# Minibinder design review: an ESAT-6-like protein from Lachnospiraceae

Target sequence: MATIKVDSTAIREKAATFDSIATNIENYTEEIEREIQGMKSVWEGDAAESSVAKFENFKRAFAERKETIRNYAQFLRNAAEAYDNSERNIQNGANE

Starting binder sequence: MTLEELEEIKDEVEEFLDEFLDEQKERTEWFDKGIKKASKKNSKMKEFFEILGKRLDKLEDKILKAMKDMLKDLDEAIKEKKKKQ

Modelled complex:
């Protein structure tokens, strides 16, 4: 088993985990949206109107949370890139 | 990553997990109420809540598992950082 270290590879693995969560949230909101259309075929009256509004609120809340998670994944990838650039500069200095 | 950055990410993921669980509870309670009301008035509406609820439960389980796995990984990374400091 390889030693666990905090380096650009480990950082990128964590970023991928965050992106996977964001993708699951996207799939979740897409299922809600698809099922709203199905609801219109079987649900009538004021109860349907209220239920559509409730689903739209769920969708909006999850979309905001997805964006937060994607931003953190991008933050981690930027940190990994900064780590790689610092290591590259050290190597270039040694080779010159 | 610094220890401070890892702890900040962990705190934010924990907050997101808590909020997600609260919203899942609200959704589940709302769907249970819908199933009870629909069972006497509209069999198509009862079916809608049951089918959608099952699909959302499946997606929510995947999201929760991924978040819990990430928290476990973050805890391990924080432990390693503390040993080196």

All structures and effects on binding described here were computed with a model, and none was measured.

## The binder's two helices

The first variant, F49Y in binder helix 2, was about level with the starting design by the score. Neither sequence could be placed reliably on the target, so there were no contacts by which to judge the added hydroxyl. The starting sequence remained the working design.

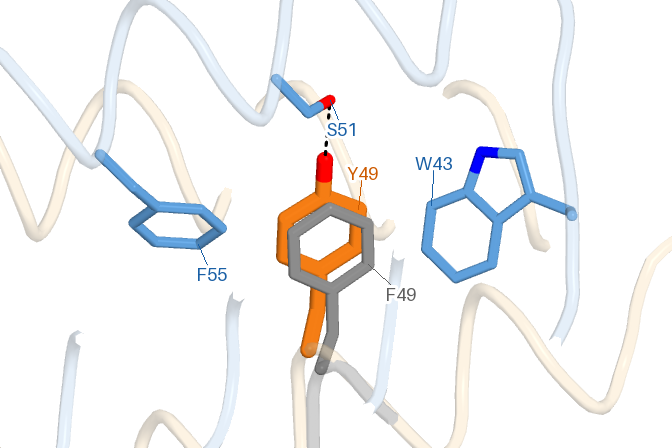
F49Y is shown with target W43, S51 and F55, with the old side chain in gray, the new one in orange and target residues in blue. In every panel, a dashed line is a polar contact in that particular model; the text goes by what most predictions agree on, which may be fewer bonds.

E23D/R27A, in helix 1, was disfavored by the calculation and dropped. It shortened an acidic side chain and removed a long basic one. The binder's position was still uncertain, so contacts could not explain the result, nor could the two mutations' effects be separated.

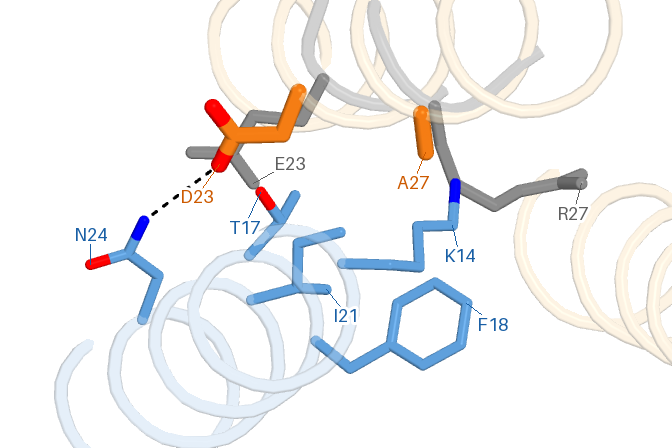
E23D/R27A is shown with target K14, T17, F18, I21 and N24, the old binder overlaid on the new pose.

With M70Y, in helix 2, the binder was predicted to bind far more tightly. A well-defined complex emerged, in which the tyrosine lay against target F18, Y72 and L76. A broad, rigid ring probably suited this aromatic and aliphatic patch better than a flexible methionine. This variant became the working design.

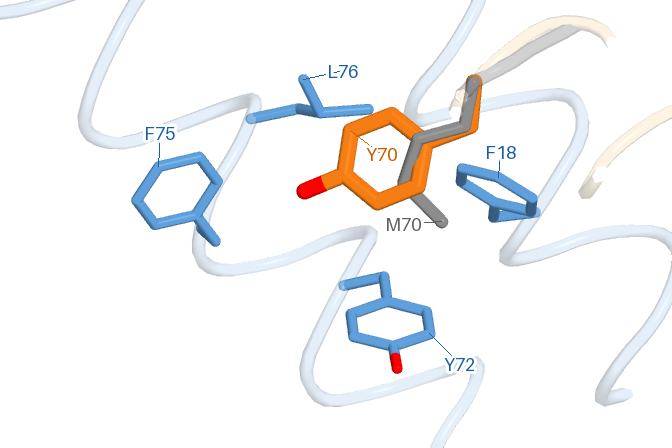
M70Y is shown with target F18, Y72, F75 and L76, the old binder overlaid on the new pose.

## Around target Y72 and R65

The modelled interface improved with I9Q, in helix 1. Isoleucine had touched target F75, whereas glutamine reached both F75 and Y72. Elsewhere, binder M1 met target A79, binder F16 met target Y72 and binder E26 formed a salt bridge with target K54, although binder L52 left target F55. Glutamine's longer reach may have helped seat helix 1, and I9Q was carried forward.

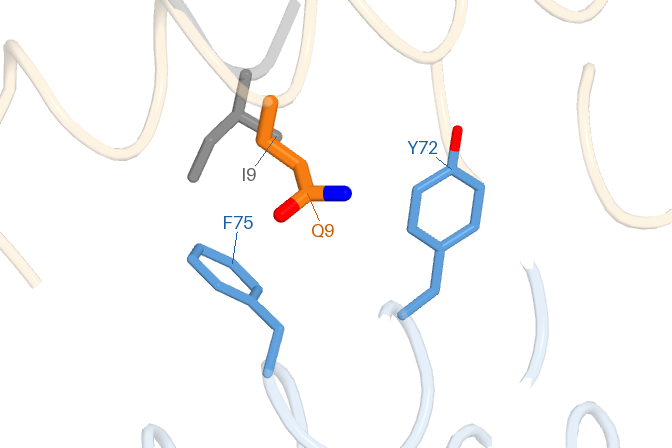
I9Q is shown beside target Y72 and F75.

M67V, in helix 2, made little difference to predicted binding and was not kept. Methionine had rested against target F18 and Y72, while the shorter valine only grazed those residues and I69. Binder Q9 lost target Y72 and binder F16 lost target I69. Target R65 gave up its salt bridge with binder E19 and gained one with binder E60, which may have offset the looser packing.

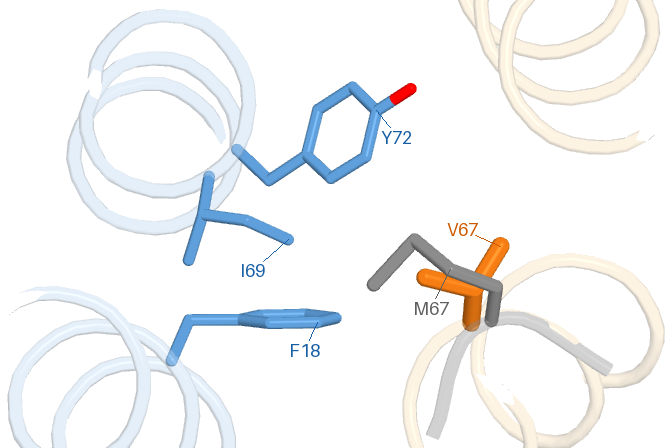
M67V is shown with target F18, I69 and Y72.

The helix 1 pair F16L/E19H was far inferior by the score and was discarded. Binder F16 had stretched across target R65, T68, I69 and Y72, but leucine retained only Y72. Histidine at position 19 made no lasting target contact in place of the glutamate's salt bridge to R65. Binder M1 and Q9 also lost contacts, despite some gains along helix 2. Either the missing ring or the missing charge could have been responsible, or both.

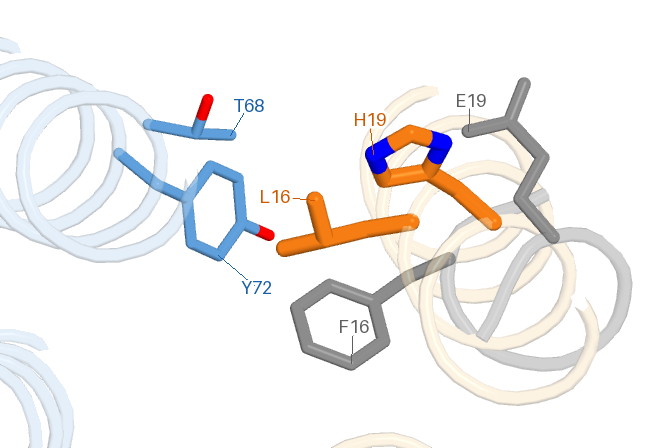
F16L/E19H is shown with target T68 and Y72, the old binder overlaid on the new pose.

## The patches at target W43 and F18

F48A, in helix 2, was predicted to bind much more weakly. The phenylalanine had lain among target E35, M39, W43 and F55, of which alanine reached only M39. Removing the ring probably left a gap in a largely hydrophobic region, and new contacts made by binder L59 and M67 did not make up for it. F48 was retained.

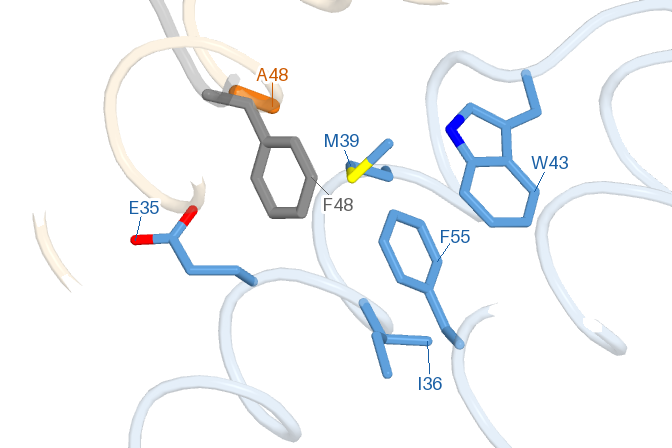
F48A is shown with target E35, I36, M39, W43 and F55.

The calculation strongly disfavored Y70M, which restored the original residue with Q9 now present. Methionine still touched target F18 and L76 but not Y72. Binder Q9 also lost target Y72, and binder E26 and E60 parted from target K54 and F62, respectively. This supported the idea that tyrosine covered the patch more fully, and Y70 stayed.

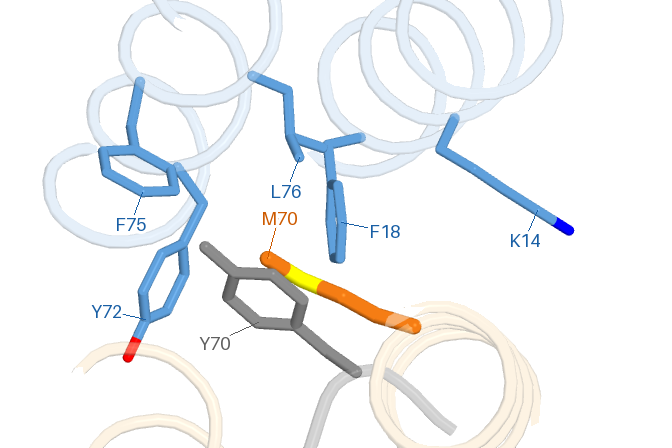
Y70M is shown with target K14, F18, Y72, F75 and L76.

M45E/L52Q, both in helix 2, was predicted to bind more tightly. Glutamate at position 45 preserved the methionine's contacts with target M39 and W43 and added a hydrogen bond to W43. Glutamine at position 52 preserved the leucine's contact with target I32 and added a hydrogen bond to target Y28.

The surrounding contacts also shifted: binder F48 gained target I32, binder L56 moved from target I32 to Y28, and the salt bridge from binder E26 to target K54 disappeared. Both new side chains can lay their methylene groups against a nonpolar surface while their tips pair with an indole NH or a phenolic hydroxyl. That may explain the gain, though neither mutation was tested alone. Both entered the working design.

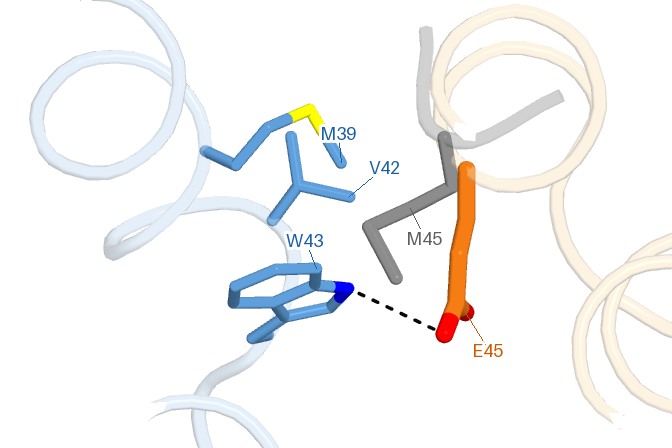
The M45E mutation is shown with target M39, V42 and W43.

## The middle of the interface and its edges

Predicted binding was essentially unchanged by F20N, in helix 1. The phenylalanine's packing against target F62 and R65 gave way to a hydrogen bond from asparagine to R65. Binder E23 gained contact with that arginine, while binder E19 lost its salt bridge to it. Polar contact apparently could stand in for the ring here, but the mutation was not adopted.

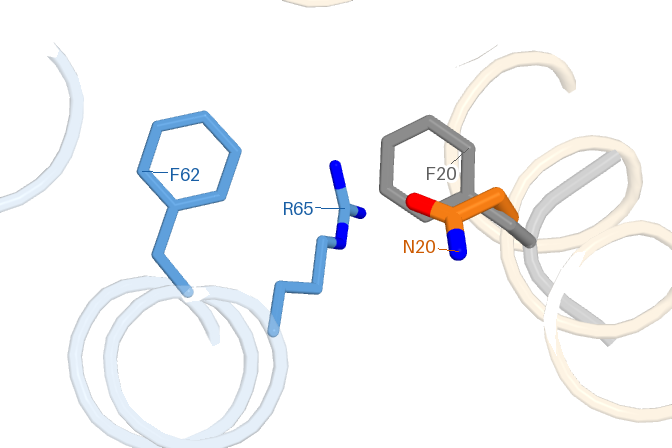
F20N is shown beside target F62 and R65.

M1I, in the binder's N-terminal loop, was neither favored nor disfavored by the calculation. Isoleucine touched target F75 and A79 just as methionine had, and no other contact changed. Either hydrophobic side chain seemed adequate at this edge, and the working design kept M1.

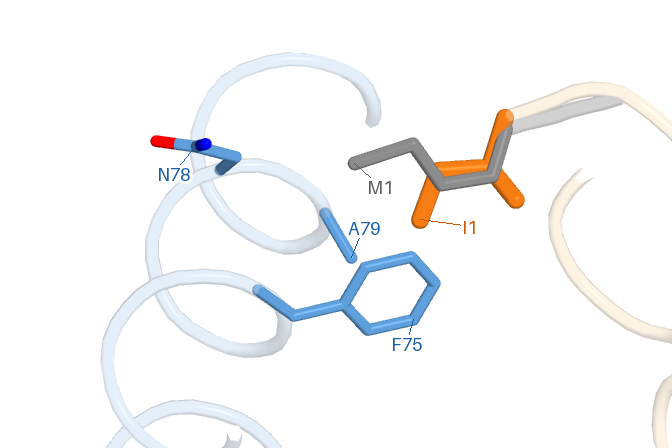
M1I is shown with target F75, N78 and A79.

L56M, in helix 2, left the modelled interface about as good as before. Methionine kept the leucine's contacts with target Y28 and F62 and exchanged F58 for F55. Binder F31 picked up target F58, while binder F20 and I63 lost target F62. The packing appeared to redistribute without net benefit, so L56 remained.

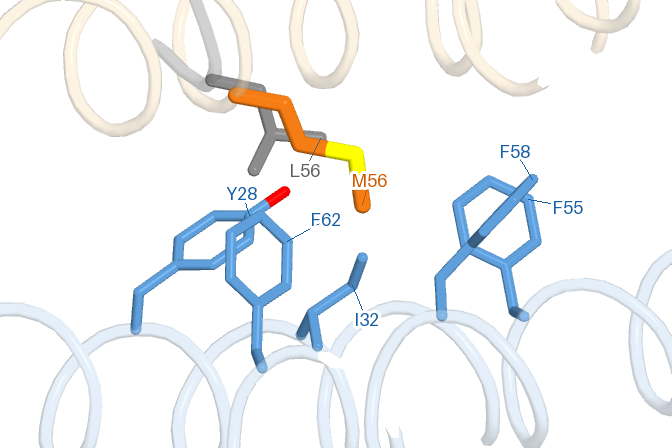
L56M is shown with target Y28, I32, F55, F58 and F62.

## Both ends of binder helix 2

With F48Y, the modelled interface deteriorated. Tyrosine held on to target E35 and M39 but lost I32, W43 and F55, and binder E45 lost its hydrogen bond to target W43. Binder Q52 and R55 formed new polar contacts with target E35. The hydroxyl was probably hard to accommodate among the nonpolar side chains, displacing the ring from its seat. The variant was set aside.

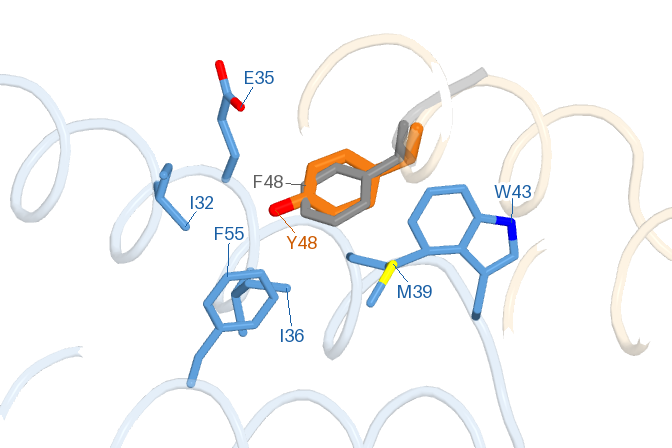
F48Y is shown with target I32, E35, I36, M39, W43 and F55.

D69N came out roughly even with the working design by the score and was not carried forward. The aspartate had only brushed target K14, and asparagine had no persistent partner on the target. The charge at this peripheral position seemed to contribute little.

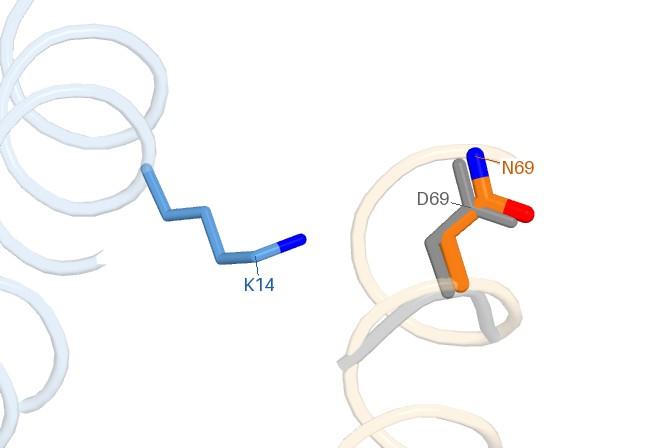
D69N is shown beside target K14.

The Y70V variant was predicted to bind more weakly. Valine touched target F18 but fell short of Y72 and L76, and binder Q9 and F16 both lost target Y72. As with methionine, replacing the ring affected contacts beyond position 70, suggesting that the tyrosine helped organize the packing around target Y72. It was again retained.

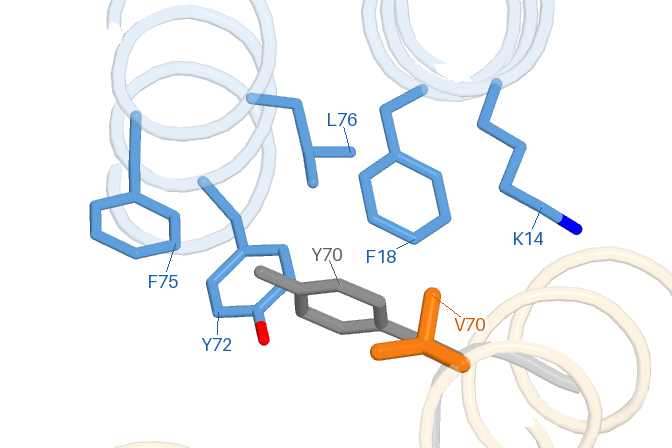
Y70V is shown with target K14, F18, Y72, F75 and L76.

## Around target F62 and R65

F20W was inferior by the score and was dropped. Tryptophan contacted target F62 and R65 as phenylalanine had, but binder W30, F31 and F48 all lost target F55, despite new contacts elsewhere. Since the smaller asparagine had been tolerated, excess bulk is a plausible cause: the indole may have shifted the binder enough to disturb packing farther along the interface.

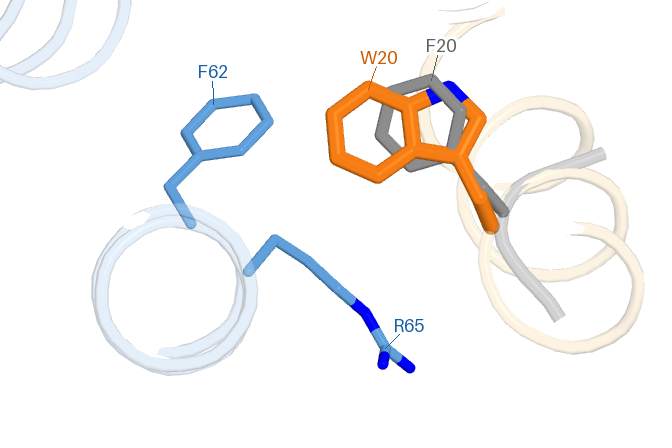
F20W is shown beside target F62 and R65.

L56E had no appreciable effect on predicted binding. Glutamate still lay against target Y28 and F62, gave up F58 and formed a hydrogen bond to Y28, while binder Q52 lost its own bond to that tyrosine. One hydrogen bond thus seemed to replace another, and the return of the salt bridge between binder E26 and target K54 may have balanced lost packing. The working design kept leucine.

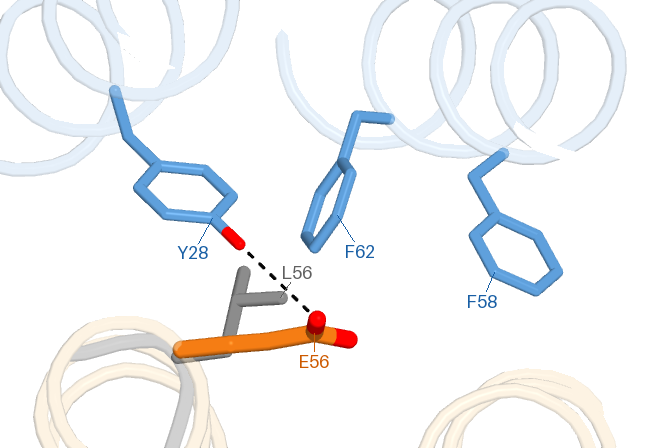
L56E is shown with target Y28, F58 and F62.

E19L, in helix 1, was heavily disfavored by the calculation and rejected. The glutamate had formed a salt bridge with target R65, and with leucine the binder no longer had a dependable position on the target. Losing an acid beside the arginine may have contributed. However, M67V and F20N had each lost that bridge at little cost, so the contact alone did not explain the size of the effect.

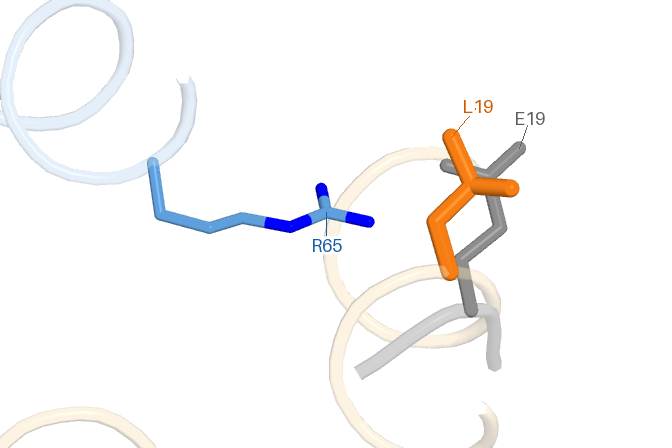
E19L is shown with target R65, the variant overlaid on the earlier design's pose.

## The interface as a whole

The best design combined I9Q/M45E/L52Q/M70Y. It had a well-defined modelled interface and was predicted to bind far more tightly than the starting design.

Final binder sequence: MTLEELEEQKDEVEEFLDEFLDEQKERTEWFDKGIKKASKKNSKEKEFFEIQGKRLDKLEDKILKAMKDYLKDLDEAIKEKKKKQ

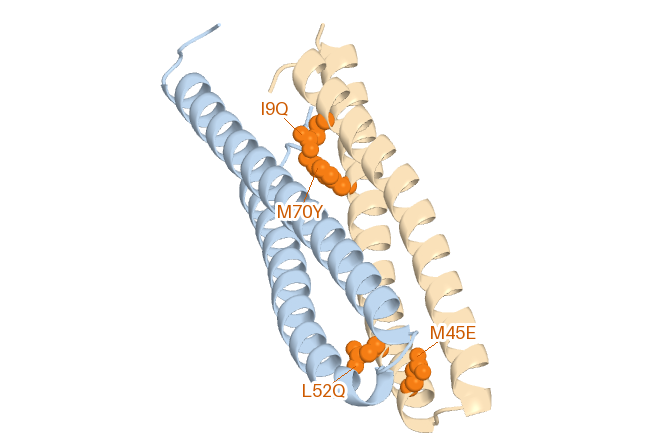
The whole final complex is shown with the target in pale blue, the binder in pale orange and the side chains that differ from the start as orange spheres.

The predictions favor a binder with an aromatic anchor toward each end of helix 2. At binder position 70, tyrosine covered target F18, Y72 and L76, and both methionine and valine were inferior. At position 48, phenylalanine fitted among target I32, E35, M39, W43 and F55, where adding a hydroxyl was disfavored and cutting back to alanine strongly so.

The calculation also favors long polar side chains beside the target's aromatic residues: binder Q9 against target Y72 and F75, and binder E45 and Q52, supported only as a pair, hydrogen bonding to target W43 and Y28. On helix 1, it favors keeping glutamate at position 19, opposite target R65. Binder F16 is probably worth preserving for its broad contact, although it was never changed alone.

There was more freedom at binder positions 1, 56, 67 and 69, where the substitutions tried left predicted binding about the same, and at position 20, which accepted asparagine. The changes the predictions advise against are removing either anchor ring, adding a hydroxyl at position 48, enlarging position 20 to tryptophan and replacing the acid at position 19 with leucine.